# Fitting a minibinder to a strand surface of pyridoxamine 5'-phosphate oxidase

How does a helical binder grip a surface made mostly of β-strands? This site on pyridoxamine 5'-phosphate oxidase mixes valines and leucines with glutamates, hydroxyl groups and exposed backbone. A binder has to cover the greasy parts without stranding polar groups away from water.

The target sequence is: MKPELPWLGEQRCLALLESTSVGRVVYTVGALPAVLPARFRLDEHGVTLRADGGAALVRAVDGSLVAFEADEVSAVDGSGWSVTVLGPARVIAQPGGGPAERTGHSGQVVIRIHPELVTGRTLHGSRTP

The starting minibinder, 63 residues long, is: MKSKEELALFLRTGAYLYRFLEKKGGDTSKFNEDNKKALKLFIEYLKENPDYAKKFFKELKEQ

Folding the sequences together gives this model.
């Protein structure tokens, strides 16, 4: 046995993602990085989240390869887990949003990230002090 | 001038893109133009920063 960090299988990673509701998208604007924290859910399309959909966000994310990250880390000893989803993102019309929200002037958009690569690991907190 | 926070985010983003590329055997079909620009800049950073690159590739192999 290699005492490697235990790489979590895809099913376990997905279960962990379902156990929490906040994560963050890491994406690019030009060559510049950006981070979008968001509430999300895991559904039949992958990672689905809503965001305030300014034109710059839509352009940067739609059709882009992004990372989505979620974790839970104990404040006591740093133990927990981390899951990263890497894959293409699409911005889609908001199915439950009103037409005004879809016009992008006050609206949110739906972002879907296909989980092409799903990796995760447990975190073995330092035994503190 | 880059702040420490901007550099950290740049490196995090580049590392994700590089890992995706590695796992896909060099296939860039999922990369849009911004992804490719960020990846290119990250690769140049690796060439210019051998101490960071050593740590990065060690971590990449451990995954």
């Amino acid at each position: 046995m290699k005492p490697e960090l235990p790489w979590l299988g895809e099913q376990r990673c997905l279960a962990l993602l379902e156990s929490t509701s906040v994560g963050r998208v890491v994406y690019t604007v030009g060559a510049l990085p950006a981070v979008l924290p968001a509430r999300f859910r895991l559904d039949e399309h992958g990672v689905t989240l809503r965001a305030d959909g300014g034109a710059a966000l839509v352009r940067a994310v739609d059709g882009s390869l992004v990372a989505f990250e979620a974790d839970e880390v104990s404040a006591v000893d740093g133990s927990g887990w981390s899951v990263t989803v890497l894959g293409p993102a699409r911005v889609i019309a908001q199915p439950g949003g009103g037409p005004a929200e879809r016009t992008g002037h006050s609206g949110q958009v739906v972002i879907r990230i296909h989980p092409e690569l799903v990796t995760g690991r447990t975190l073995h907190g330092s035994r503190t002090p | 001038m880059k702040s420490k926070e901007e550099l950290a985010l740049f490196l995090r983003t580049g590392a994700y893109l590089y890992r995706f590329l590695e796992k896909k055997g060099g296939d860039t079909s999922k990369f849009n133009e911004d992804n490719k620009k960020a990846l290119k800049l990250f690769i140049e950073y690796l060439k210019e920063n051998p101490d960071y690159a050593k740590k990065f590739f060690k971590e990449l192999k451990e995954q």

Every structure and binding outcome here is computed rather than measured. Each variant is built on the current lead, initially the starting design, and compared with it. Residues belong to the binder unless marked as the target's.

## F10Y/R12I/E62I

Would F10Y/R12I/E62I make the binder bind any differently? Yes, it is predicted to bind more weakly. In the lead, R12 on helix 1 forms a salt bridge with target E69, while F10 and E62 only graze target P33 and W7, respectively. Isoleucine cannot keep that bridge, but the variant has no reliable placement, and the blame cannot be divided.

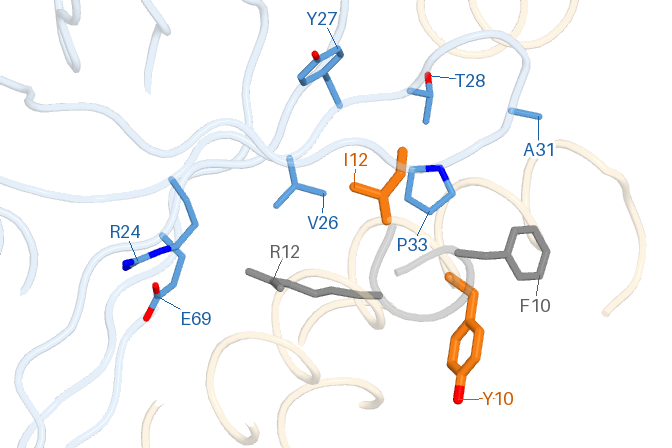
R12I and F10Y near target R24, P33 and E69, with old side chains gray, new ones orange and target residues blue. Here and below, any dashes link polar atoms that lie close in one sampled model; the description keeps to bonds found in a majority of the models.

## E62D

How would E62D change engagement with the target? Predicted engagement stays about the same, and the lead is kept. Both acids, on helix 3, merely brush target W7, so shortening the side chain probably costs little.

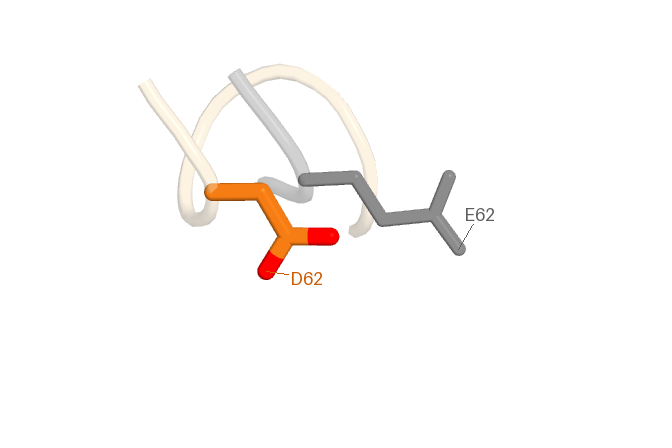
E62D, with no target residue close enough to draw.

## L9K/F20R/N35H

Does L9K/F20R/N35H show enhanced affinity? No, its predicted affinity is diminished. On helix 1, L9 covers target P33 and V35, and F20 lies against target L65, L86, E116 and L117. On helix 2, N35 hydrogen-bonds to target T28, S64 and the L65 backbone. The new contacts are uncertain, though charges on greasy patches and a disturbed polar network could both hurt.

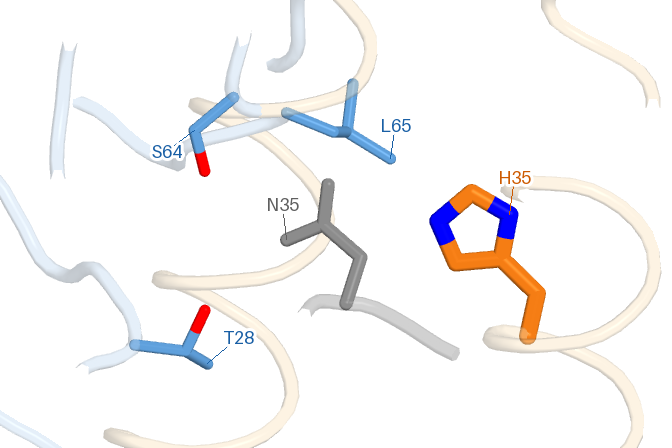
N35H overlaid on the lead's pose, beside target T28, S64 and L65.

## R12M

Does R12M weaken or strengthen the binder's grip? It weakens the modelled grip, leaving no dependable bound arrangement. Methionine removes a positive charge near target R24, but also the ability to pair with target E69. The attraction apparently matters more than the repulsion.

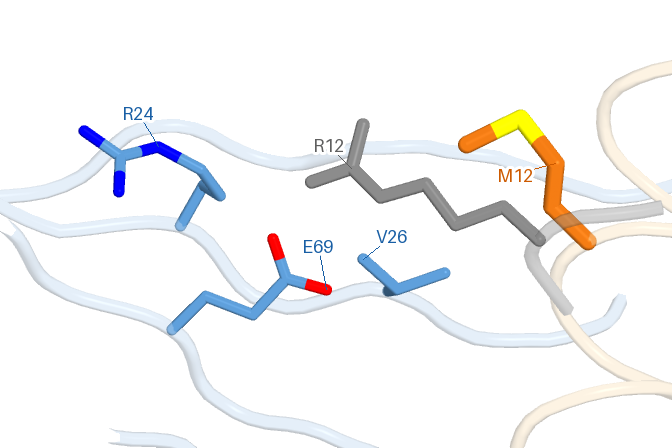
R12M overlaid on the lead's pose, near target R24, V26 and E69.

## L9E/K24R/K30Y

Does L9E/K24R/K30Y affect binding? It seems to: predicted binding weakens. In the lead, K24 on helix 1 and K30 in the following loop both form salt bridges with target E116. Arginine keeps its position's charge, tyrosine does not, and glutamate puts an acid where L9 meets nonpolar surface. Without a trustworthy complex, the cause stays open.

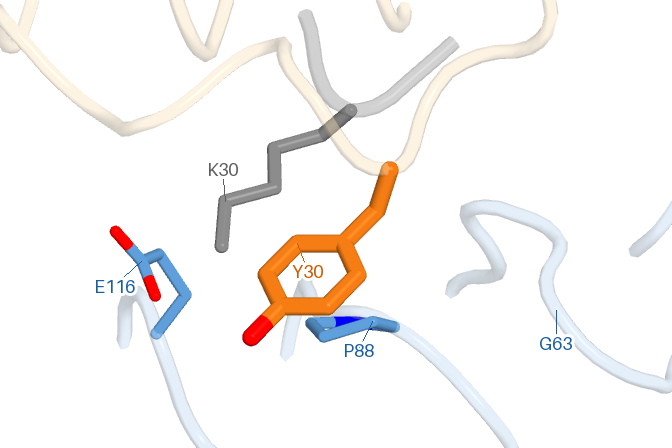
K30Y near target G63, P88 and E116.

## D34S

How does D34S compare with the current lead? It probably underperforms, by the prediction. D34, on helix 2, rests against target T28, V29 and G30 and hydrogen-bonds to that glycine's backbone. Serine may be too short to do the same, although its position is unresolved.

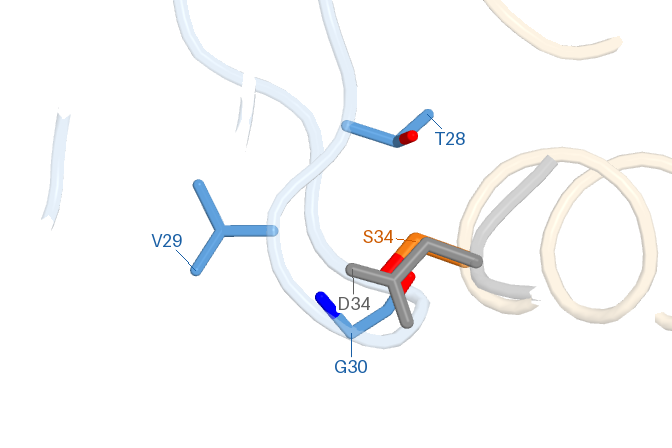
D34S overlaid on the lead's pose, beside target T28, V29 and G30.

## F31P

Would F31P make the binder bind any differently? Yes, weaker binding is expected, and no clear docking emerges. F31 reaches from the loop to target L65. Proline removes the aromatic ring and restricts the backbone, either of which could explain the loss.

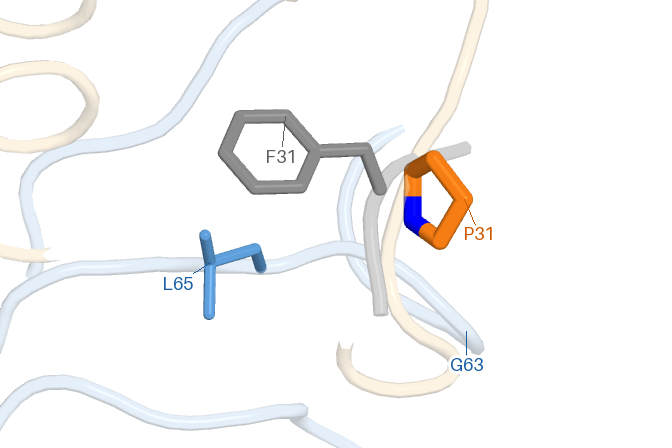
F31P overlaid on the lead's pose, near target G63 and L65.

## N35Y

How would N35Y change engagement? It weakens computed engagement, and the binder cannot be placed with confidence. The compact amide of N35 bonds to target T28, S64 and the L65 backbone. A tyrosine ring probably neither fits that space nor reproduces those bonds.

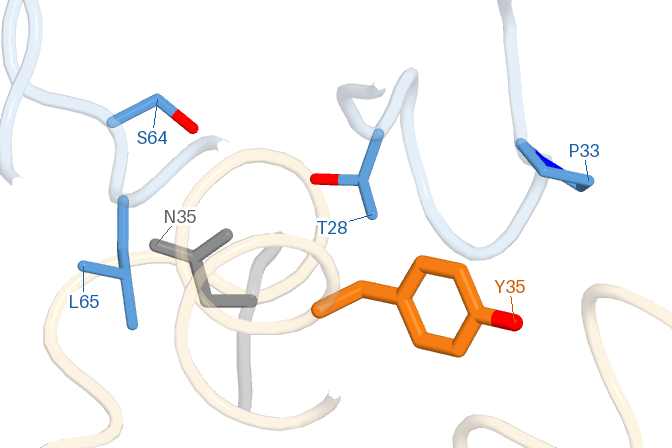
N35Y overlaid on the lead's pose, among target T28, P33, S64 and L65.

## K30Q

Does K30Q show enhanced affinity? No, predicted affinity is comparable, so the lead stays. Glutamine gives up the salt bridge to target E116 and only skims target G63 and L65, while F20 loses contact with target L117. This bridge seems dispensable, perhaps because K24 pairs with the same glutamate.

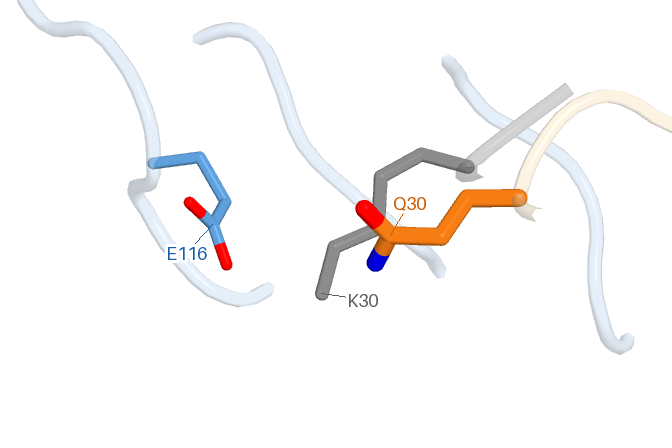
K30Q beside target E116.

## R12Q

Does R12Q loosen or tighten the grip? It loosens the predicted grip, with no settled binding geometry. Glutamine is polar but neutral, so it cannot form a salt bridge with target E69. Together with R12M, this suggests that neither length nor polarity alone replaces arginine.

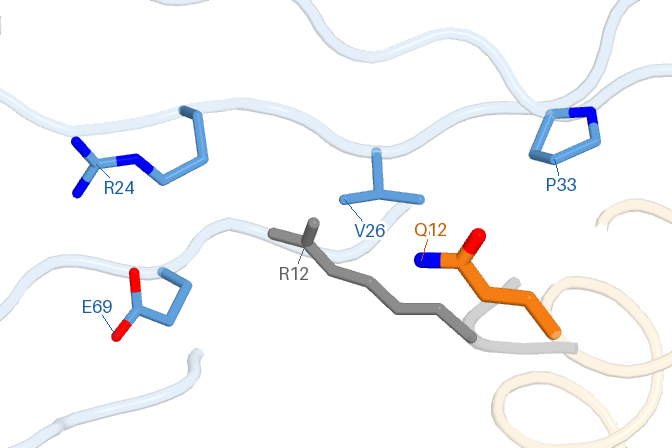
R12Q near target R24, V26, P33 and E69.

## T13M

Does T13M affect binding? It seems to: predicted binding improves greatly, and this variant becomes the current lead. T13, on helix 1, hardly reaches target V26, Y27, T28 and P33. Methionine settles against target V26, Y27 and P33, its long, flexible, nonpolar side chain probably filling space that threonine leaves empty.

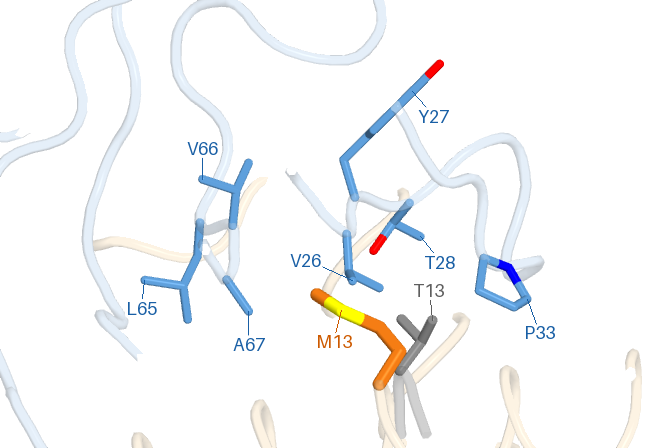
T13M among target V26, Y27, T28 and P33.

## L17F

How does L17F fare against the current lead? It is predicted to underperform by a wide margin. Both side chains contact target L65 from helix 1, but in the variant, neighboring Y16 loses its hydrogen bond and packing with target E69. The larger ring may shift how the helix sits.

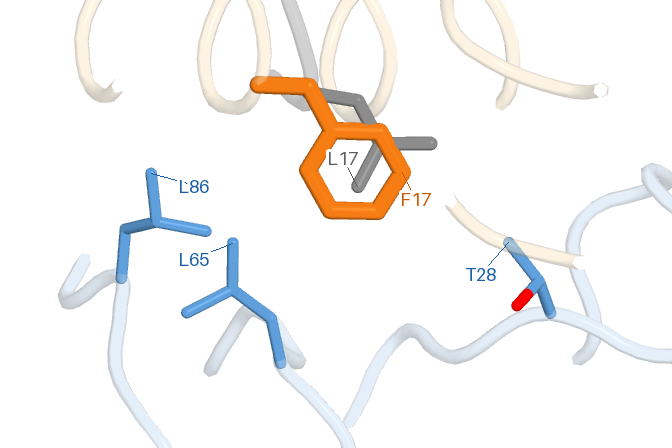
L17F near target T28, L65 and L86.

## D34F

Would D34F make the binder bind any differently? Yes, far more weakly in the prediction, which finds no convincing placement. Phenylalanine cannot replace the hydrogen bond from D34 to the backbone of target G30. Since serine also loses ground, this spot seems to favor aspartate's particular size and polarity.

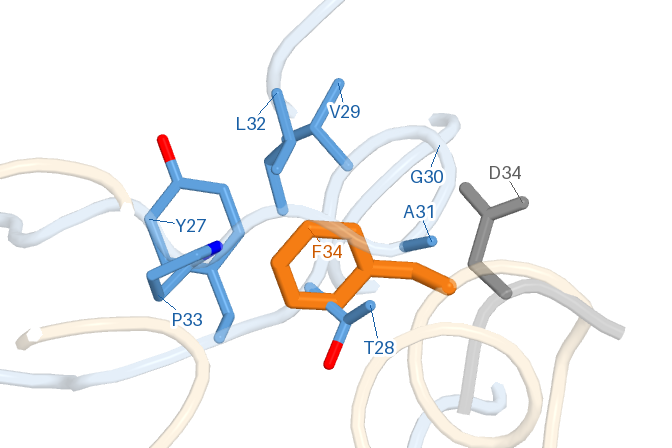
D34F overlaid on the lead's pose, beside target T28, V29 and G30.

## Y16L/K23V/D34T

How would Y16L/K23V/D34T change engagement? It greatly weakens modelled engagement. Y16 spans target A67, E69, T84 and L86 and hydrogen-bonds to the glutamate, whereas leucine reaches only target T84. V23 keeps the lysine's contact with target L117, and T34 hydrogen-bonds to target T28 instead of G30.

Elsewhere, M13 trades target Y27 and P33 for T28, while K30 gains contact with target L65 and N32 a hydrogen bond to target S64. Losing the tyrosine's broad coverage is a plausible cause, but no variant isolates it.

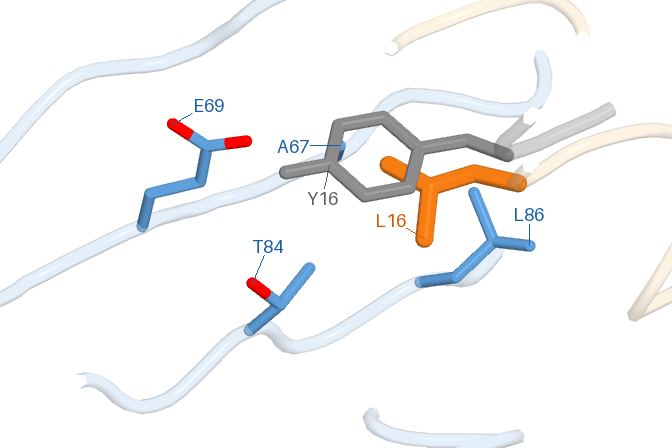
Y16L near target A67, E69, T84 and L86.

## N35W/K37S/L41Y

Does N35W/K37S/L41Y show enhanced affinity? No, computed affinity is sharply diminished, and the new contacts are unclear. Along helix 2 of the lead, K37 leans on target A31 and L41 grazes it. Tryptophan in the polar niche of N35 is a reasonable suspect given N35Y, though the other substitutions may contribute.

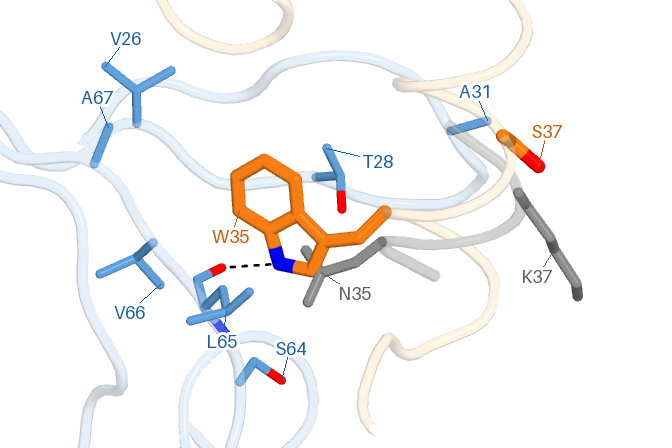
N35W and K37S near target T28, A31, S64 and L65.

## A38V

Does A38V weaken or strengthen the grip? It strengthens the predicted grip, and joins T13M in the current lead. On helix 2, alanine touches target A31, while valine also reaches target T28. M13 gains contact with that threonine too, so snugger packing apparently outweighs R12 now lying close to target R24.

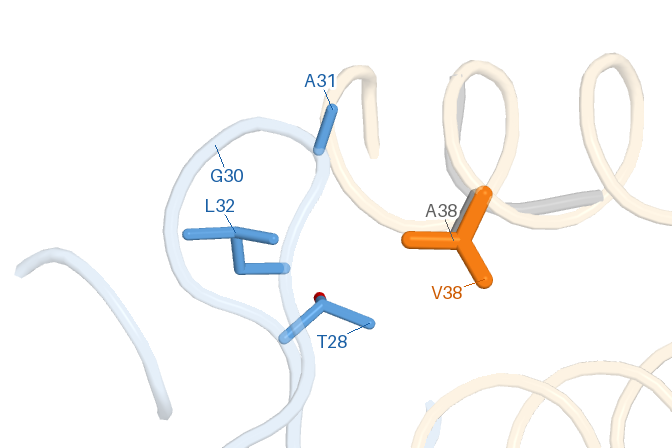
A38V beside target T28, G30, A31 and L32.

## L17F/K23Y/V38A

Does L17F/K23Y/V38A affect binding? It seems to: predicted binding improves, making this the current lead. F17 still meets target L65, and the restored A38 keeps target A31 but gives up T28. Where K23 on helix 1 touches only target L117, tyrosine also lies against target E116 and hydrogen-bonds to its backbone.

This design differs from the earlier, much poorer L17F variant only by K23Y, so the tyrosine accounts for that recovery. Whether F17 helps alongside it is untested.

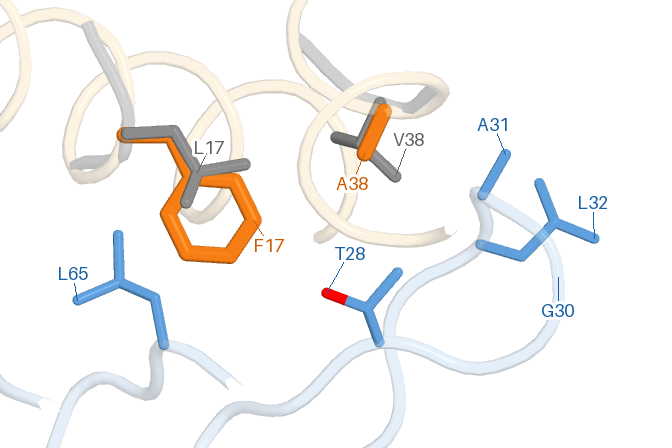
V38A and L17F near target T28, A31 and L65.

## N32Y

How does N32Y compare with the current lead? It is expected to underperform badly, with no credible bound arrangement. N32 sits in the loop against target S64. A bulky ring might crowd that spot or reshape the loop, but this contact alone does not explain so large a loss.

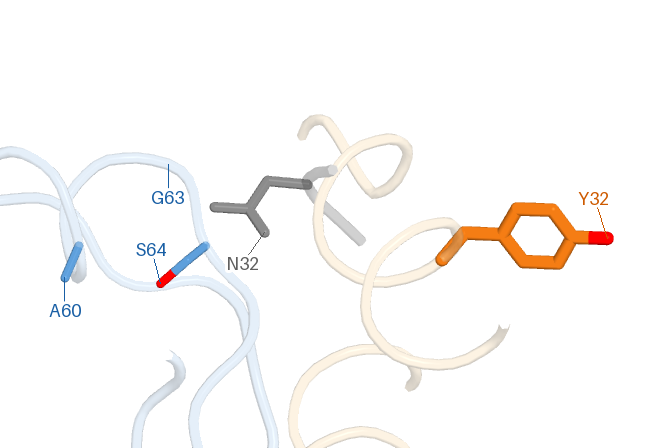
N32Y overlaid on the lead's pose, near target A60, G63 and S64.

## F20L

Would F20L make the binder bind any differently? Yes, predicted binding is far weaker. F20 spans target L65, L86 and E116, and leucine keeps only the first. Y23 also loses its packing and hydrogen bond with target E116, although N35 gains a bond to target S64. The ring probably both covers the patch and supports the nearby tyrosine.

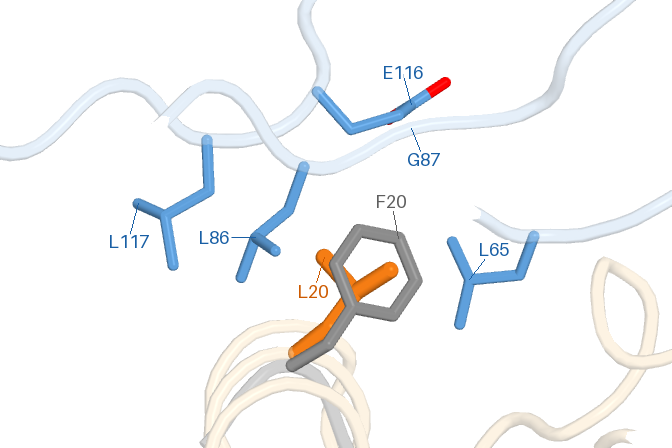
F20L among target L65, L86, E116 and L117.

## The resulting design

The best design carries T13M/L17F/K23Y and is predicted to bind far better than the start, with a confidently modelled interface.

Its sequence is: MKSKEELALFLRMGAYFYRFLEYKGGDTSKFNEDNKKALKLFIEYLKENPDYAKKFFKELKEQ

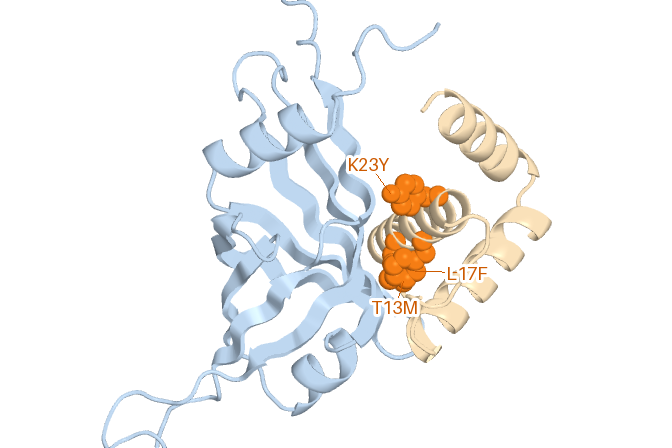
The whole final complex, with the target pale blue, the binder pale orange and the T13M/L17F/K23Y side chains as orange spheres.

## What this target wants from a binder

The predictions favor large hydrophobic side chains along helix 1: methionine at 13 against target V26 and P33, phenylalanine at 20 over target L65 and L86, and tyrosine at 23 against target E116 and L117. They also favor R12 paired with target E69. L9 and Y16 look worth keeping, though they are changed only alongside other residues.

In the loop and helix 2, the predictions favor F31 on target L65 and compact polar residues at 32, 34 and 35, with D34 and N35 bonding to target backbone. Position 38 suits alanine or valine, while K30 and E62 tolerate the mild changes tried.

The changes to avoid, by these predictions, are neutralizing R12, shrinking F20 or D34, putting proline at 31, placing aromatic rings at 32, 34 or 35, and introducing F17 without Y23.